Scientist: The target is a calponin-homology (CH) domain-containing protein: MNSCSQCSAPCRPESFLQRLGQRDDKRKDSSQTQTQVQDKSPGLQEEDVQAVELLRKNIESRLKVALPTDLASALTDGVVLCHLANHVRPRSVPSIHVPSPAVPKLTMAKCRRNVENFLEACRRIGVPQSDLCLPLHILEEKGLPLVAGTVSALLQLAPPRHSVSTTTATGSSPV

The starting nanobody, numbered sequentially along its chain, is: QVQLQESGGGLVQPGGSLRLSCAASGTDLGSYLSGWYRQAPGKERELVASIDVLGSTNYAESVEGRFTISRDNVKNTLYLQMNSLKPEDTAMYYCRDDYDDSWGQGTQVTVSS

The predicted pose of the binder on its target:
């Protein structure tokens, strides 16, 4: 399709799942829709909401950017996340695919490369494999709490900076 | 060690234009919020323009519409295009990167008949 959204539709994992015939098995899962709702208990939803809010706060404070209201969509192309990795360890992602006047919206292939490069950078910096989310959690916009976990682990590996508002008091120089 | 070197200042008539440059080494300008500040004699330094890692720009109200900040990540250089200059724009101009809170020597801009 043209530049509008057609590239994203064929490249979107939701469409891919439908083409794989997941819907044949999903009839059973669809009849279990009640289970999906039950998985969103108030306590679990509250923890997910807090994780997502912390994710936004951490990104915005570290990179000094303002992110759109829809955080999942804002992270899908991997650009913000790659910059976050470079903030923790410079040049961890030496080349980030970014929009330009000639290419105003990234293809899904470039979004995937950014996301994969981000996750590999996290691994090289030292984020344990158990804390790494999958690319689909970013690209399909269906896993922000898991993305928040990866980012939290990544930021724990960052050297302390004065612009990071974590509460490590140095005692001798409070101001 | 981060080093920022400003250039491109000078004497210009009101309504004129100048383009300031900031060459960086020891830091990657594309990785941090970067900006131009200015300080007139006897006044505090003030932010003139900033550009974040995503390319979003911010301007002081006094220069909006006249100044344009940009960054060339290949040359690792920050620019400030200043058009329609006024005597009030006379100041020492500094670039700064958010990573290393250091100030360079600056470049003088003087707008005078």
């Amino acid at each position: 399709m043209n530049s509008c959204s057609q590239c994203s539709a064929p490249c979107r994992p939701e469409s891919f799942l439908q083409r794989l015939g997941q819907r044949d098995d999903k009839r059973k899962d669809s009849s279990q829709t009640q289970t999906q709702v039950q998985d969103k208990s108030p306590g679990l939803q509250e923890e997910d909401v807090q994780a997502v809010e912390l994710l936004r706060k951490n990104i915005e404070s570290r990179l000094k950017v303002a992110l759109p209201t829809d955080l999942a969509s804002a992270l899908t192309d991997g650009v913000v996340l790659c910059h976050l990795a470079n903030h923790v360890r410079p040049r961890s992602v030496p080349s980030i695919h970014v929009p330009s006047p000639a290419v105003p919206k990234l293809t899904m292939a470039k979004c995937r490369r950014n996301v994969e490069n981000f996750l590999e950078a996290c691994r090289r910096i030292g984020v344990p494999q158990s804390d790494l989310c999958l690319p689909l959690h970013i690209l399909e916009e269906k896993g922000l709490p898991l993305v928040a976990g990866t980012v939290s682990a990544l930021l724990q590996l960052a050297p302390p900076r004065h612009s990071v508002s974590t509460t490590t008091a140095t005692g001798s120089s409070p101001v | 060690q981060v080093q920022l070197q400003e250039s491109g200042g000078g004497l210009v008539q009101p309504g004129g234009s100048l383009r300031l440059s900031c060459a960086a080494s020891g830091t990657d300008l594309g990785s941090y919020l970067s900006g131009w500040y200015r300080q007139a004699p006897g006044k505090e330094r003030e932010l003139v323009a900033s550009i974040d890692v995503l390319g979003s720009t911010n301007y002081a109200e006094s220069v909006e519409g006249r100044f344009t900040i940009s960054r060339d990540n290949v040359k690792n250089t920050l620019y400030l295009q200043m058009n329609s200059l006024k005597p009030e724009d006379t100041a020492m101009y500094y670039c700064r990167d958010d990573y290393d809170d250091s100030w360079g020597q600056g470049t003088q801009v003087t707008v005078s008949s």

All structures and outcomes here are computed predictions, untested by experiment.

What happens with V to S at position 53 and T to W at position 57, in the binder's CDR2?

Colleague: Predicted affinity decreases sharply. V53 rests against the target's L63 and H83, while T57 has no stable partner. The variant cannot be placed reliably, so either lost nonpolar contact or added bulk could be responsible. The starting design remains the running best.

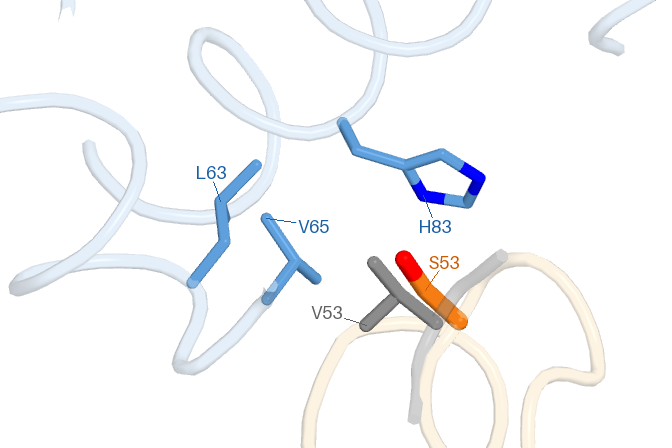
V to S at position 53, overlaid on the earlier pose, with the old side chain gray, the new one orange and target L63, V65 and H83 blue. In every panel, a dashed line is a polar contact in that particular model; the text goes by what most predictions agree on, which may be fewer bonds.

Scientist: What about G to S at position 30, in CDR1, with D to N at position 52, in CDR2?

Colleague: Computed binding goes down, so neither is kept. G30 grazes target H83, and D52 lies against target V65. The replacements reduce backbone freedom and remove a charge, but no dependable pose emerges to explain the loss.

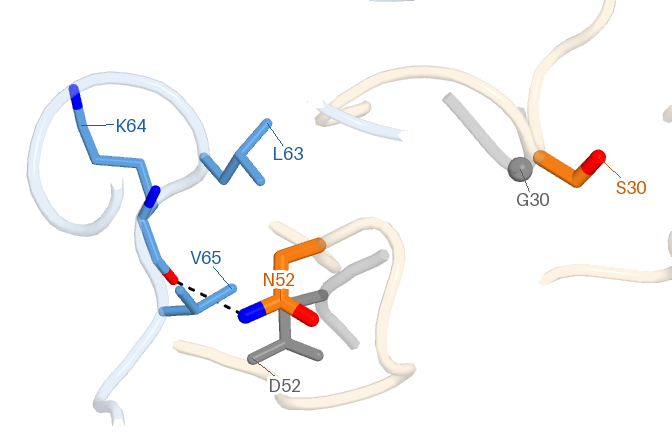
G to S at position 30 and D to N at position 52, with target L63, K64 and V65.

Scientist: And L to Y at position 54, in CDR2, with Y to Q at position 99, in CDR3?

Colleague: This step is predicted to weaken binding greatly and is dropped. L54 sits against target V65 and V80, and Y99 against target R161. Tyrosine may be too large or polar for that valine patch, though the variant's placement is uncertain.

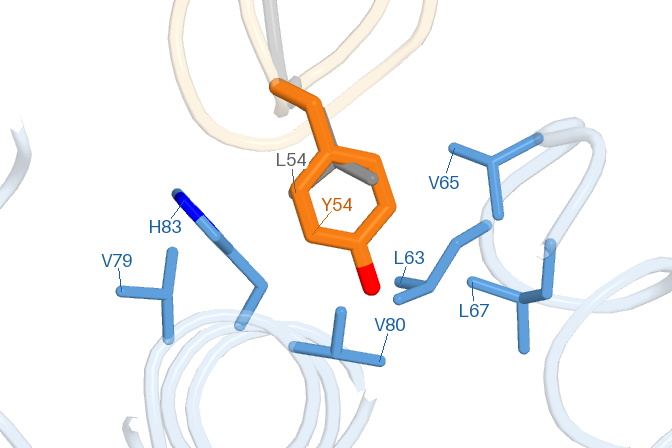
L to Y at position 54, overlaid on the earlier pose, with target V65 and V80.

Scientist: How about S to N at position 31, in CDR1, and S to Q at position 56, in CDR2?

Colleague: Predicted affinity increases greatly. Neither serine has a lasting contact. In a shifted pose, N31 hydrogen-bonds to target H83 and N86, rests against N86 and makes a backbone hydrogen bond with H87. Q56 hydrogen-bonds to the backbone of target A66. The longer amides plausibly reach partners that serine cannot. Both are carried forward as the running best.

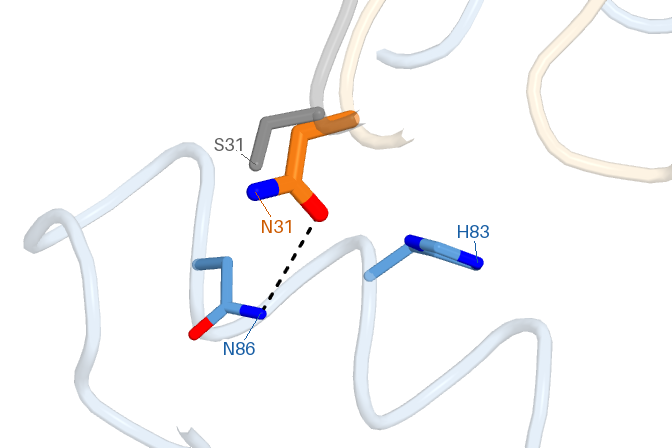
S to N at position 31, with target H83 and N86.

Scientist: On that design, what do D to N at position 52 and V to S at position 53 do?

Colleague: Computed binding goes up, making this the running best. N52 keeps the contact with target V65 and adds a hydrogen bond to the K64 backbone, perhaps because an amide can donate one where aspartate cannot. S53 still meets target H83 but gives up L63.

As the pose shifts, binder Y32 gains a hydrogen bond to the target's N86 backbone, Q56 settles against target A66, and Y99 against target P90. Binder D98 loses its packing with target K64 but keeps their salt bridge. Both replacements appeared earlier in losing pairs, so context seems to matter.

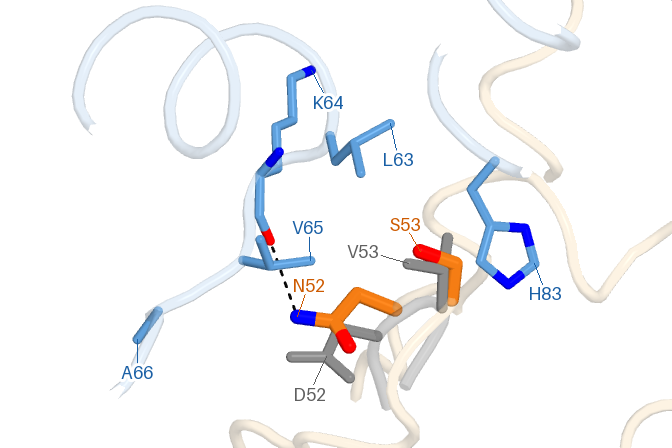
D to N at position 52 and V to S at position 53, with target K64, V65 and H83.

Scientist: What follows from G to A at position 30 and Y to D at position 32, in CDR1?

Colleague: Predicted affinity decreases steeply, and the running best stands. A30 only grazes target H83, as glycine does. D32 loses the tyrosine's contacts with target N86 and H87, the pose moves, and binder N31 loses its backbone bond to H87. The ring may help seat this loop against the target helix.

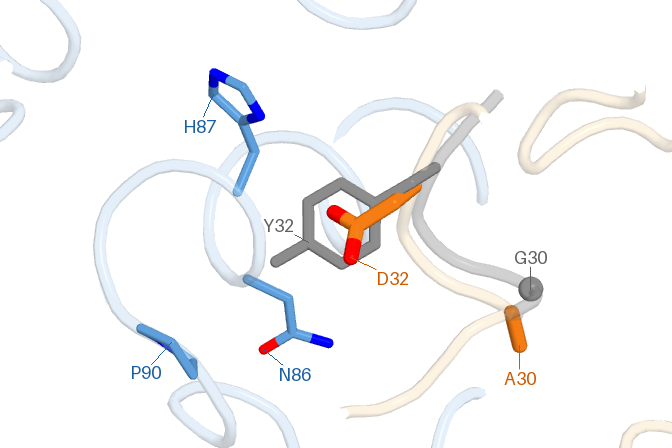
G to A at position 30 and Y to D at position 32, with target N86, H87 and P90.

Scientist: And G to T at position 30 with Y to H at position 99?

Colleague: They are predicted to weaken binding and are set aside. T30 still only brushes target H83, while H99, in an altered pose, loses target P90. Aromatic rings often stack well on proline, and the smaller histidine may fall short.

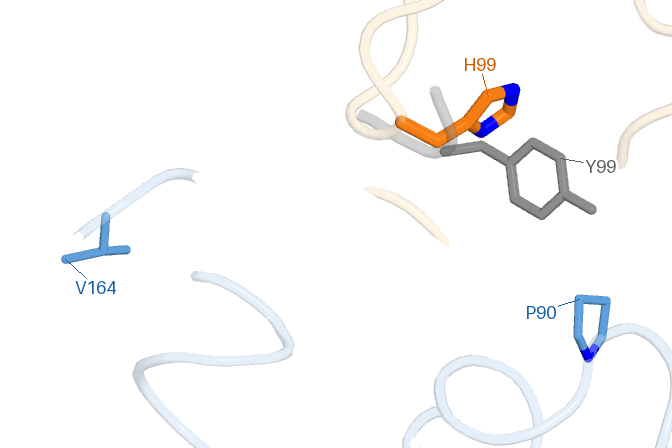
Y to H at position 99, with target P90 and V164.

Scientist: What about N to D at position 52 and Q to S at position 56?

Colleague: Computed binding goes down sharply, so both amides stay. N52 and Q56 bond to the target backbone at K64 and A66. Restoring the original residues leaves no convincing pose, suggesting that this hold on the target loop matters.

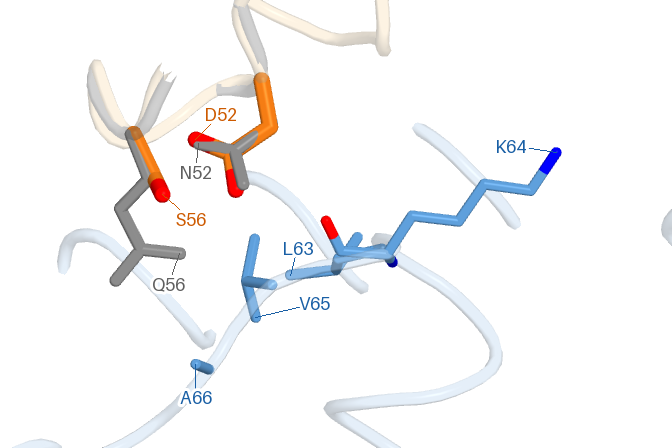
N to D at position 52 and Q to S at position 56, overlaid on the earlier pose, with target K64 and A66.

Scientist: How do Y to H at position 32 and L to I at position 33 fare?

Colleague: There is a large decrease in predicted affinity, and neither is retained. Y32 engages target N86 and H87, and L33 lies against target K64. A smaller ring or branching nearer the backbone might spoil that fit, but the new arrangement is unclear.

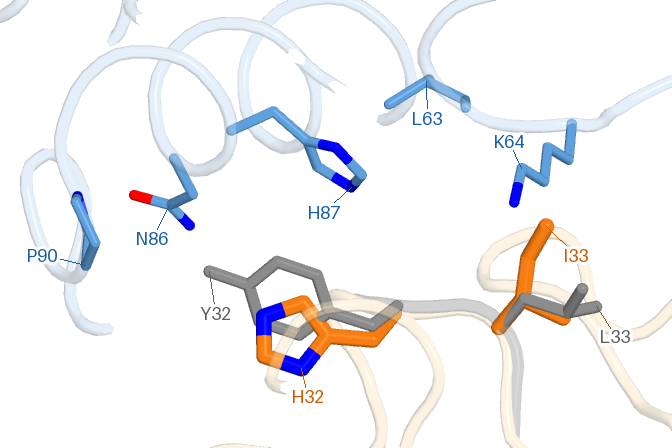
Y to H at position 32 and L to I at position 33, overlaid on the earlier pose, with target K64, N86 and H87.

Scientist: And L to M at position 54 with Y to F at position 99?

Colleague: That is predicted to weaken binding greatly, leaving the running best unchanged. Flexible methionine replaces the branched leucine on target V65 and V80, and the ring on target P90 loses its hydroxyl. With no trustworthy pose, the contacts cannot explain why such conservative replacements cost so much.

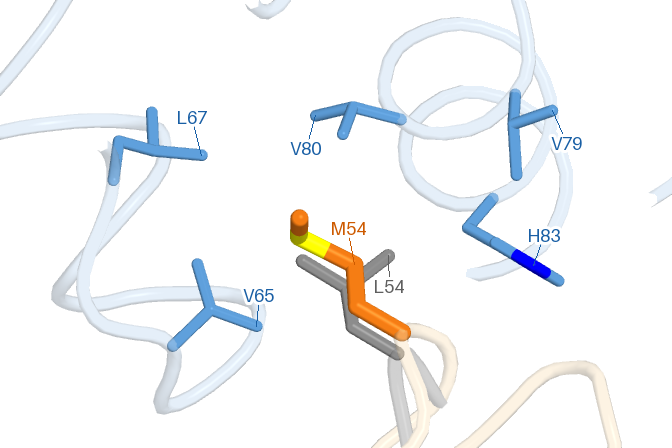
L to M at position 54, with target V65 and V80.

Scientist: What of Y to Q at position 32 and N to D at position 52?

Colleague: Predicted affinity decreases sharply, and the pair is discarded. The ring on target H87 goes, as does the amide by the target's K64 backbone. Either loss could explain why the binder finds no settled position.

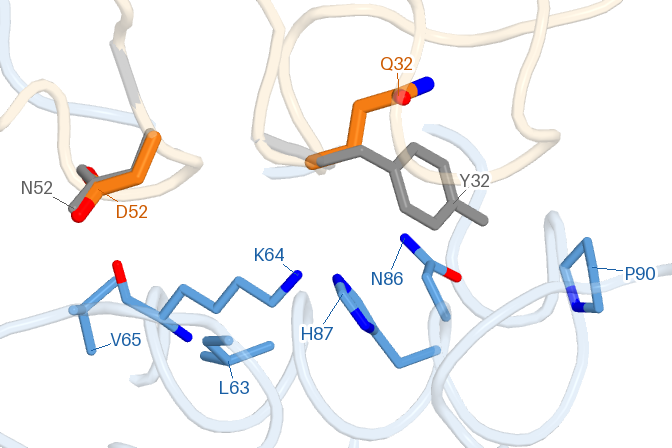
Y to Q at position 32 and N to D at position 52, overlaid on the earlier pose, with target K64 and H87.

Scientist: Suppose N to Y at position 31 accompanies N to D at position 52?

Colleague: Computed binding goes far down, so both asparagines remain. No clear pose results. Tyrosine probably cannot reproduce N31's compact bonding to target H83 and N86, although D52 may share the blame.

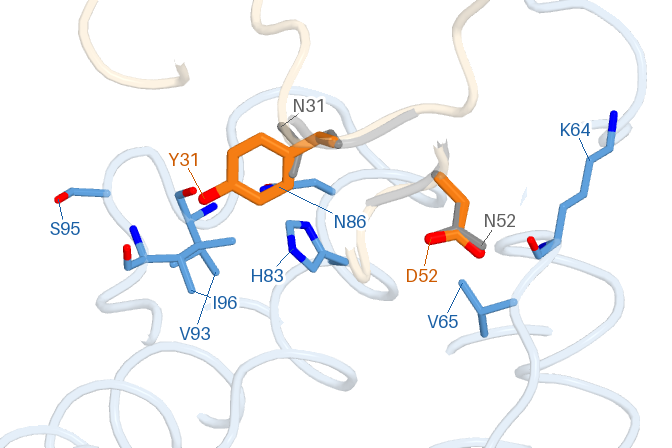
N to Y at position 31 and N to D at position 52, overlaid on the earlier pose, with target K64, H83 and N86.

Scientist: What about L to I at position 54 and D to E at position 98, the latter in CDR3?

Colleague: Predicted affinity decreases, and the running best holds. E98 preserves the salt bridge to target K64, but I54 reaches only target V65, losing V80. The pose shifts, and binder Y99 leaves target P90. Poorer packing looks the likelier cause.

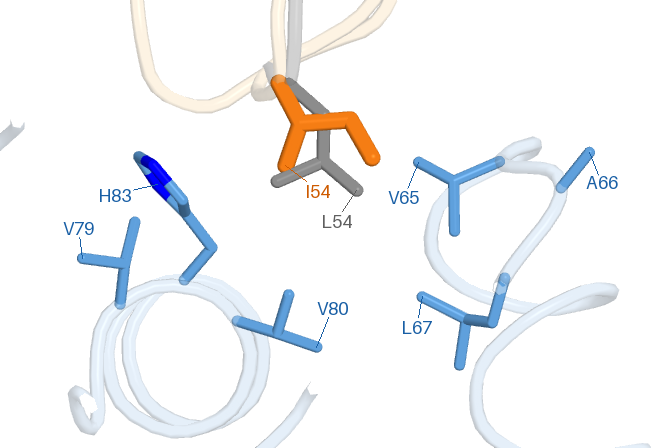
L to I at position 54, with target V65 and V80.

Scientist: And N to R at position 52 with S to G at position 53?

Colleague: This step is predicted to weaken binding severely and is not adopted. Arginine brings bulk and positive charge to where N52 meets target K64, while glycine removes the side chain by target H83. Both are plausible costs, though the variant's pose is unresolved.

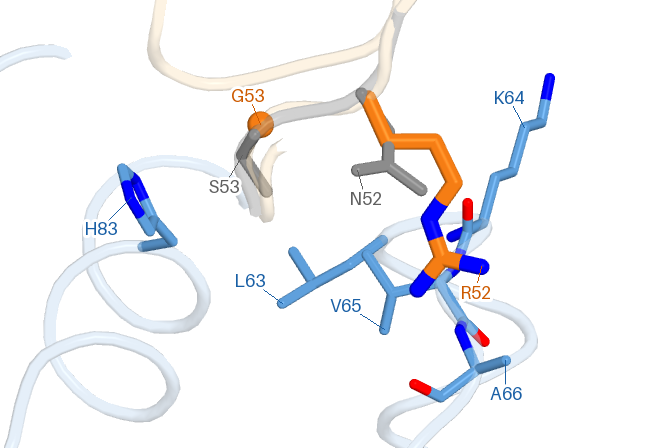
N to R at position 52 and S to G at position 53, overlaid on the earlier pose, with target K64, V65 and H83.

Scientist: How about Y to F at position 32 and D to A at position 98?

Colleague: Computed binding goes down steeply, so neither carries forward. Phenylalanine keeps a ring that could meet target H87 but lacks the hydroxyl that may bond to the N86 backbone. Alanine cannot form the salt bridge to target K64. The new contacts are uncertain.

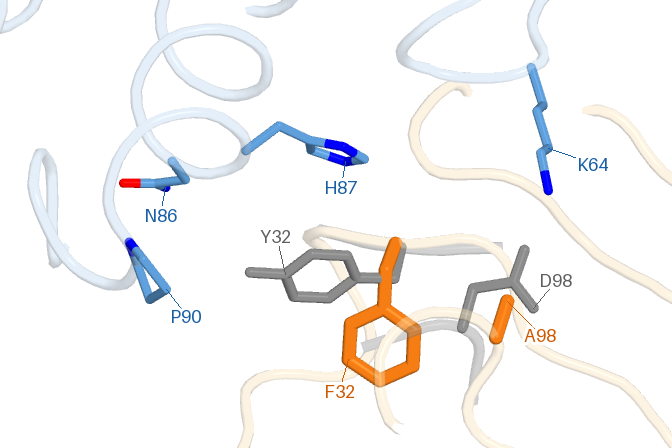
Y to F at position 32 and D to A at position 98, overlaid on the earlier pose, with target K64, N86 and H87.

Scientist: What do S to L at position 53 and D to I at position 98 give?

Colleague: A large decrease in predicted affinity, so the running best stays. The binder has no reliable placement. Leucine may crowd target H83 where serine fits, and isoleucine removes the charge paired with target K64.

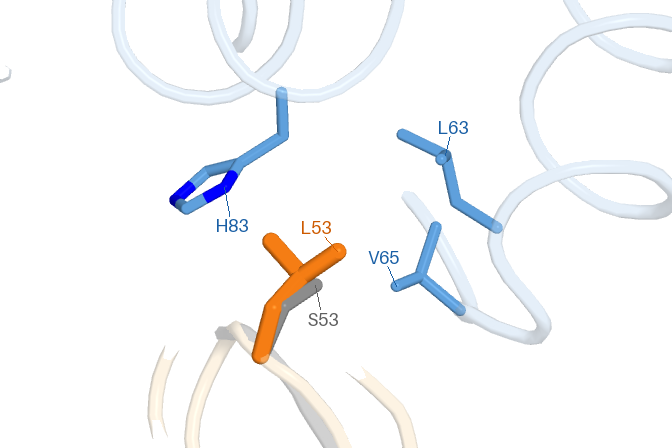
S to L at position 53, with target L63, V65 and H83.

Scientist: And Y to I at position 32 with D to S at position 101, the latter in CDR3?

Colleague: They are predicted to weaken binding greatly and are dropped. No firm pose emerges. D101 only skims target S165, so losing Y32's hold on target N86 and H87 seems the stronger explanation.

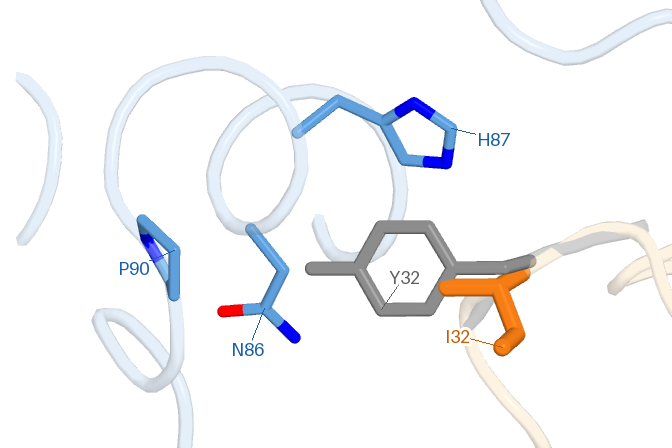
Y to I at position 32, overlaid on the earlier pose, with target N86, H87 and P90.

Scientist: What about Y to F at position 32 and N to F at position 52?

Colleague: Computed binding goes down sharply, and neither is kept. Y32 and N52 bond to the target backbone at N86 and K64. Phenylalanine side chains cannot make such bonds, which may be why the pose is poorly defined.

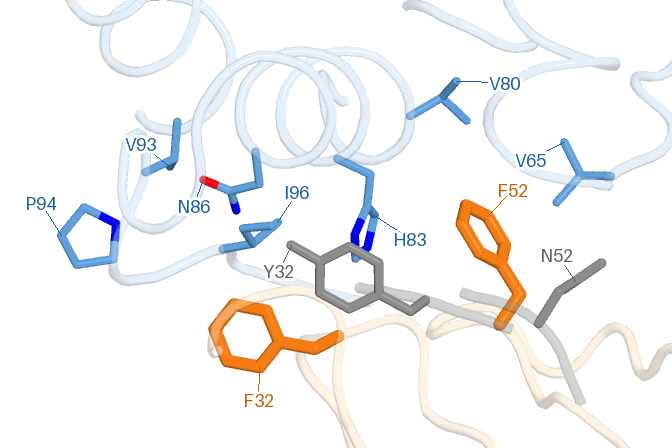
Y to F at position 32 and N to F at position 52, with target V65, H83 and N86.

Scientist: Which design is best overall?

Colleague: The one from the fifth step, carrying N31, N52, S53 and Q56: QVQLQESGGGLVQPGGSLRLSCAASGTDLGNYLSGWYRQAPGKERELVASINSLGQTNYAESVEGRFTISRDNVKNTLYLQMNSLKPEDTAMYYCRDDYDDSWGQGTQVTVSS

Its predicted binding is far stronger than the starting design's, with moderate confidence in the modelled interface.

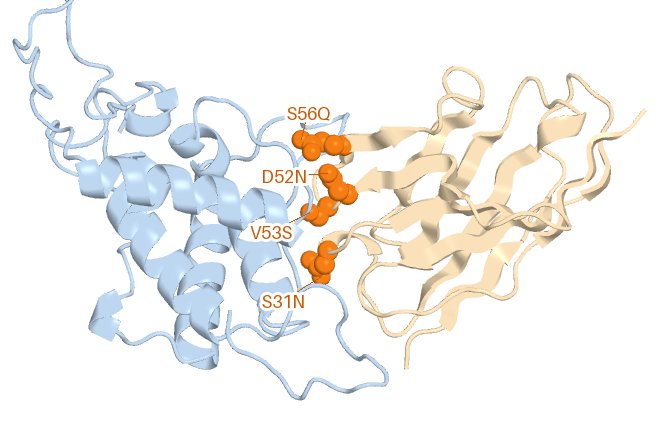
The final complex, with the target pale blue, the binder pale orange and side chains that differ from the start as orange spheres.

Scientist: So what does this target want from a binder?

Colleague: The predictions favor hydrogen bonds around a small nonpolar patch. In CDR1, asparagine at 31 and tyrosine at 32 engage the target helix at H83, N86 and H87. In CDR2, amides at 52 and 56 bond to the target backbone at K64 and A66, a small serine at 53 fits beside target H83, and leucine at 54 spans target V65 and V80. An acid at 98 and leucine at 33 meet target K64, tyrosine at 99 covers target P90, and binder D28 forms a salt bridge with target R91.

They disfavor replacing Y32 or L54, even with close relatives, putting bulk at 31 or 53, placing bulk or charge at 52, and removing the acid at 98. Because every step pairs two replacements, these preferences for individual positions remain inferences.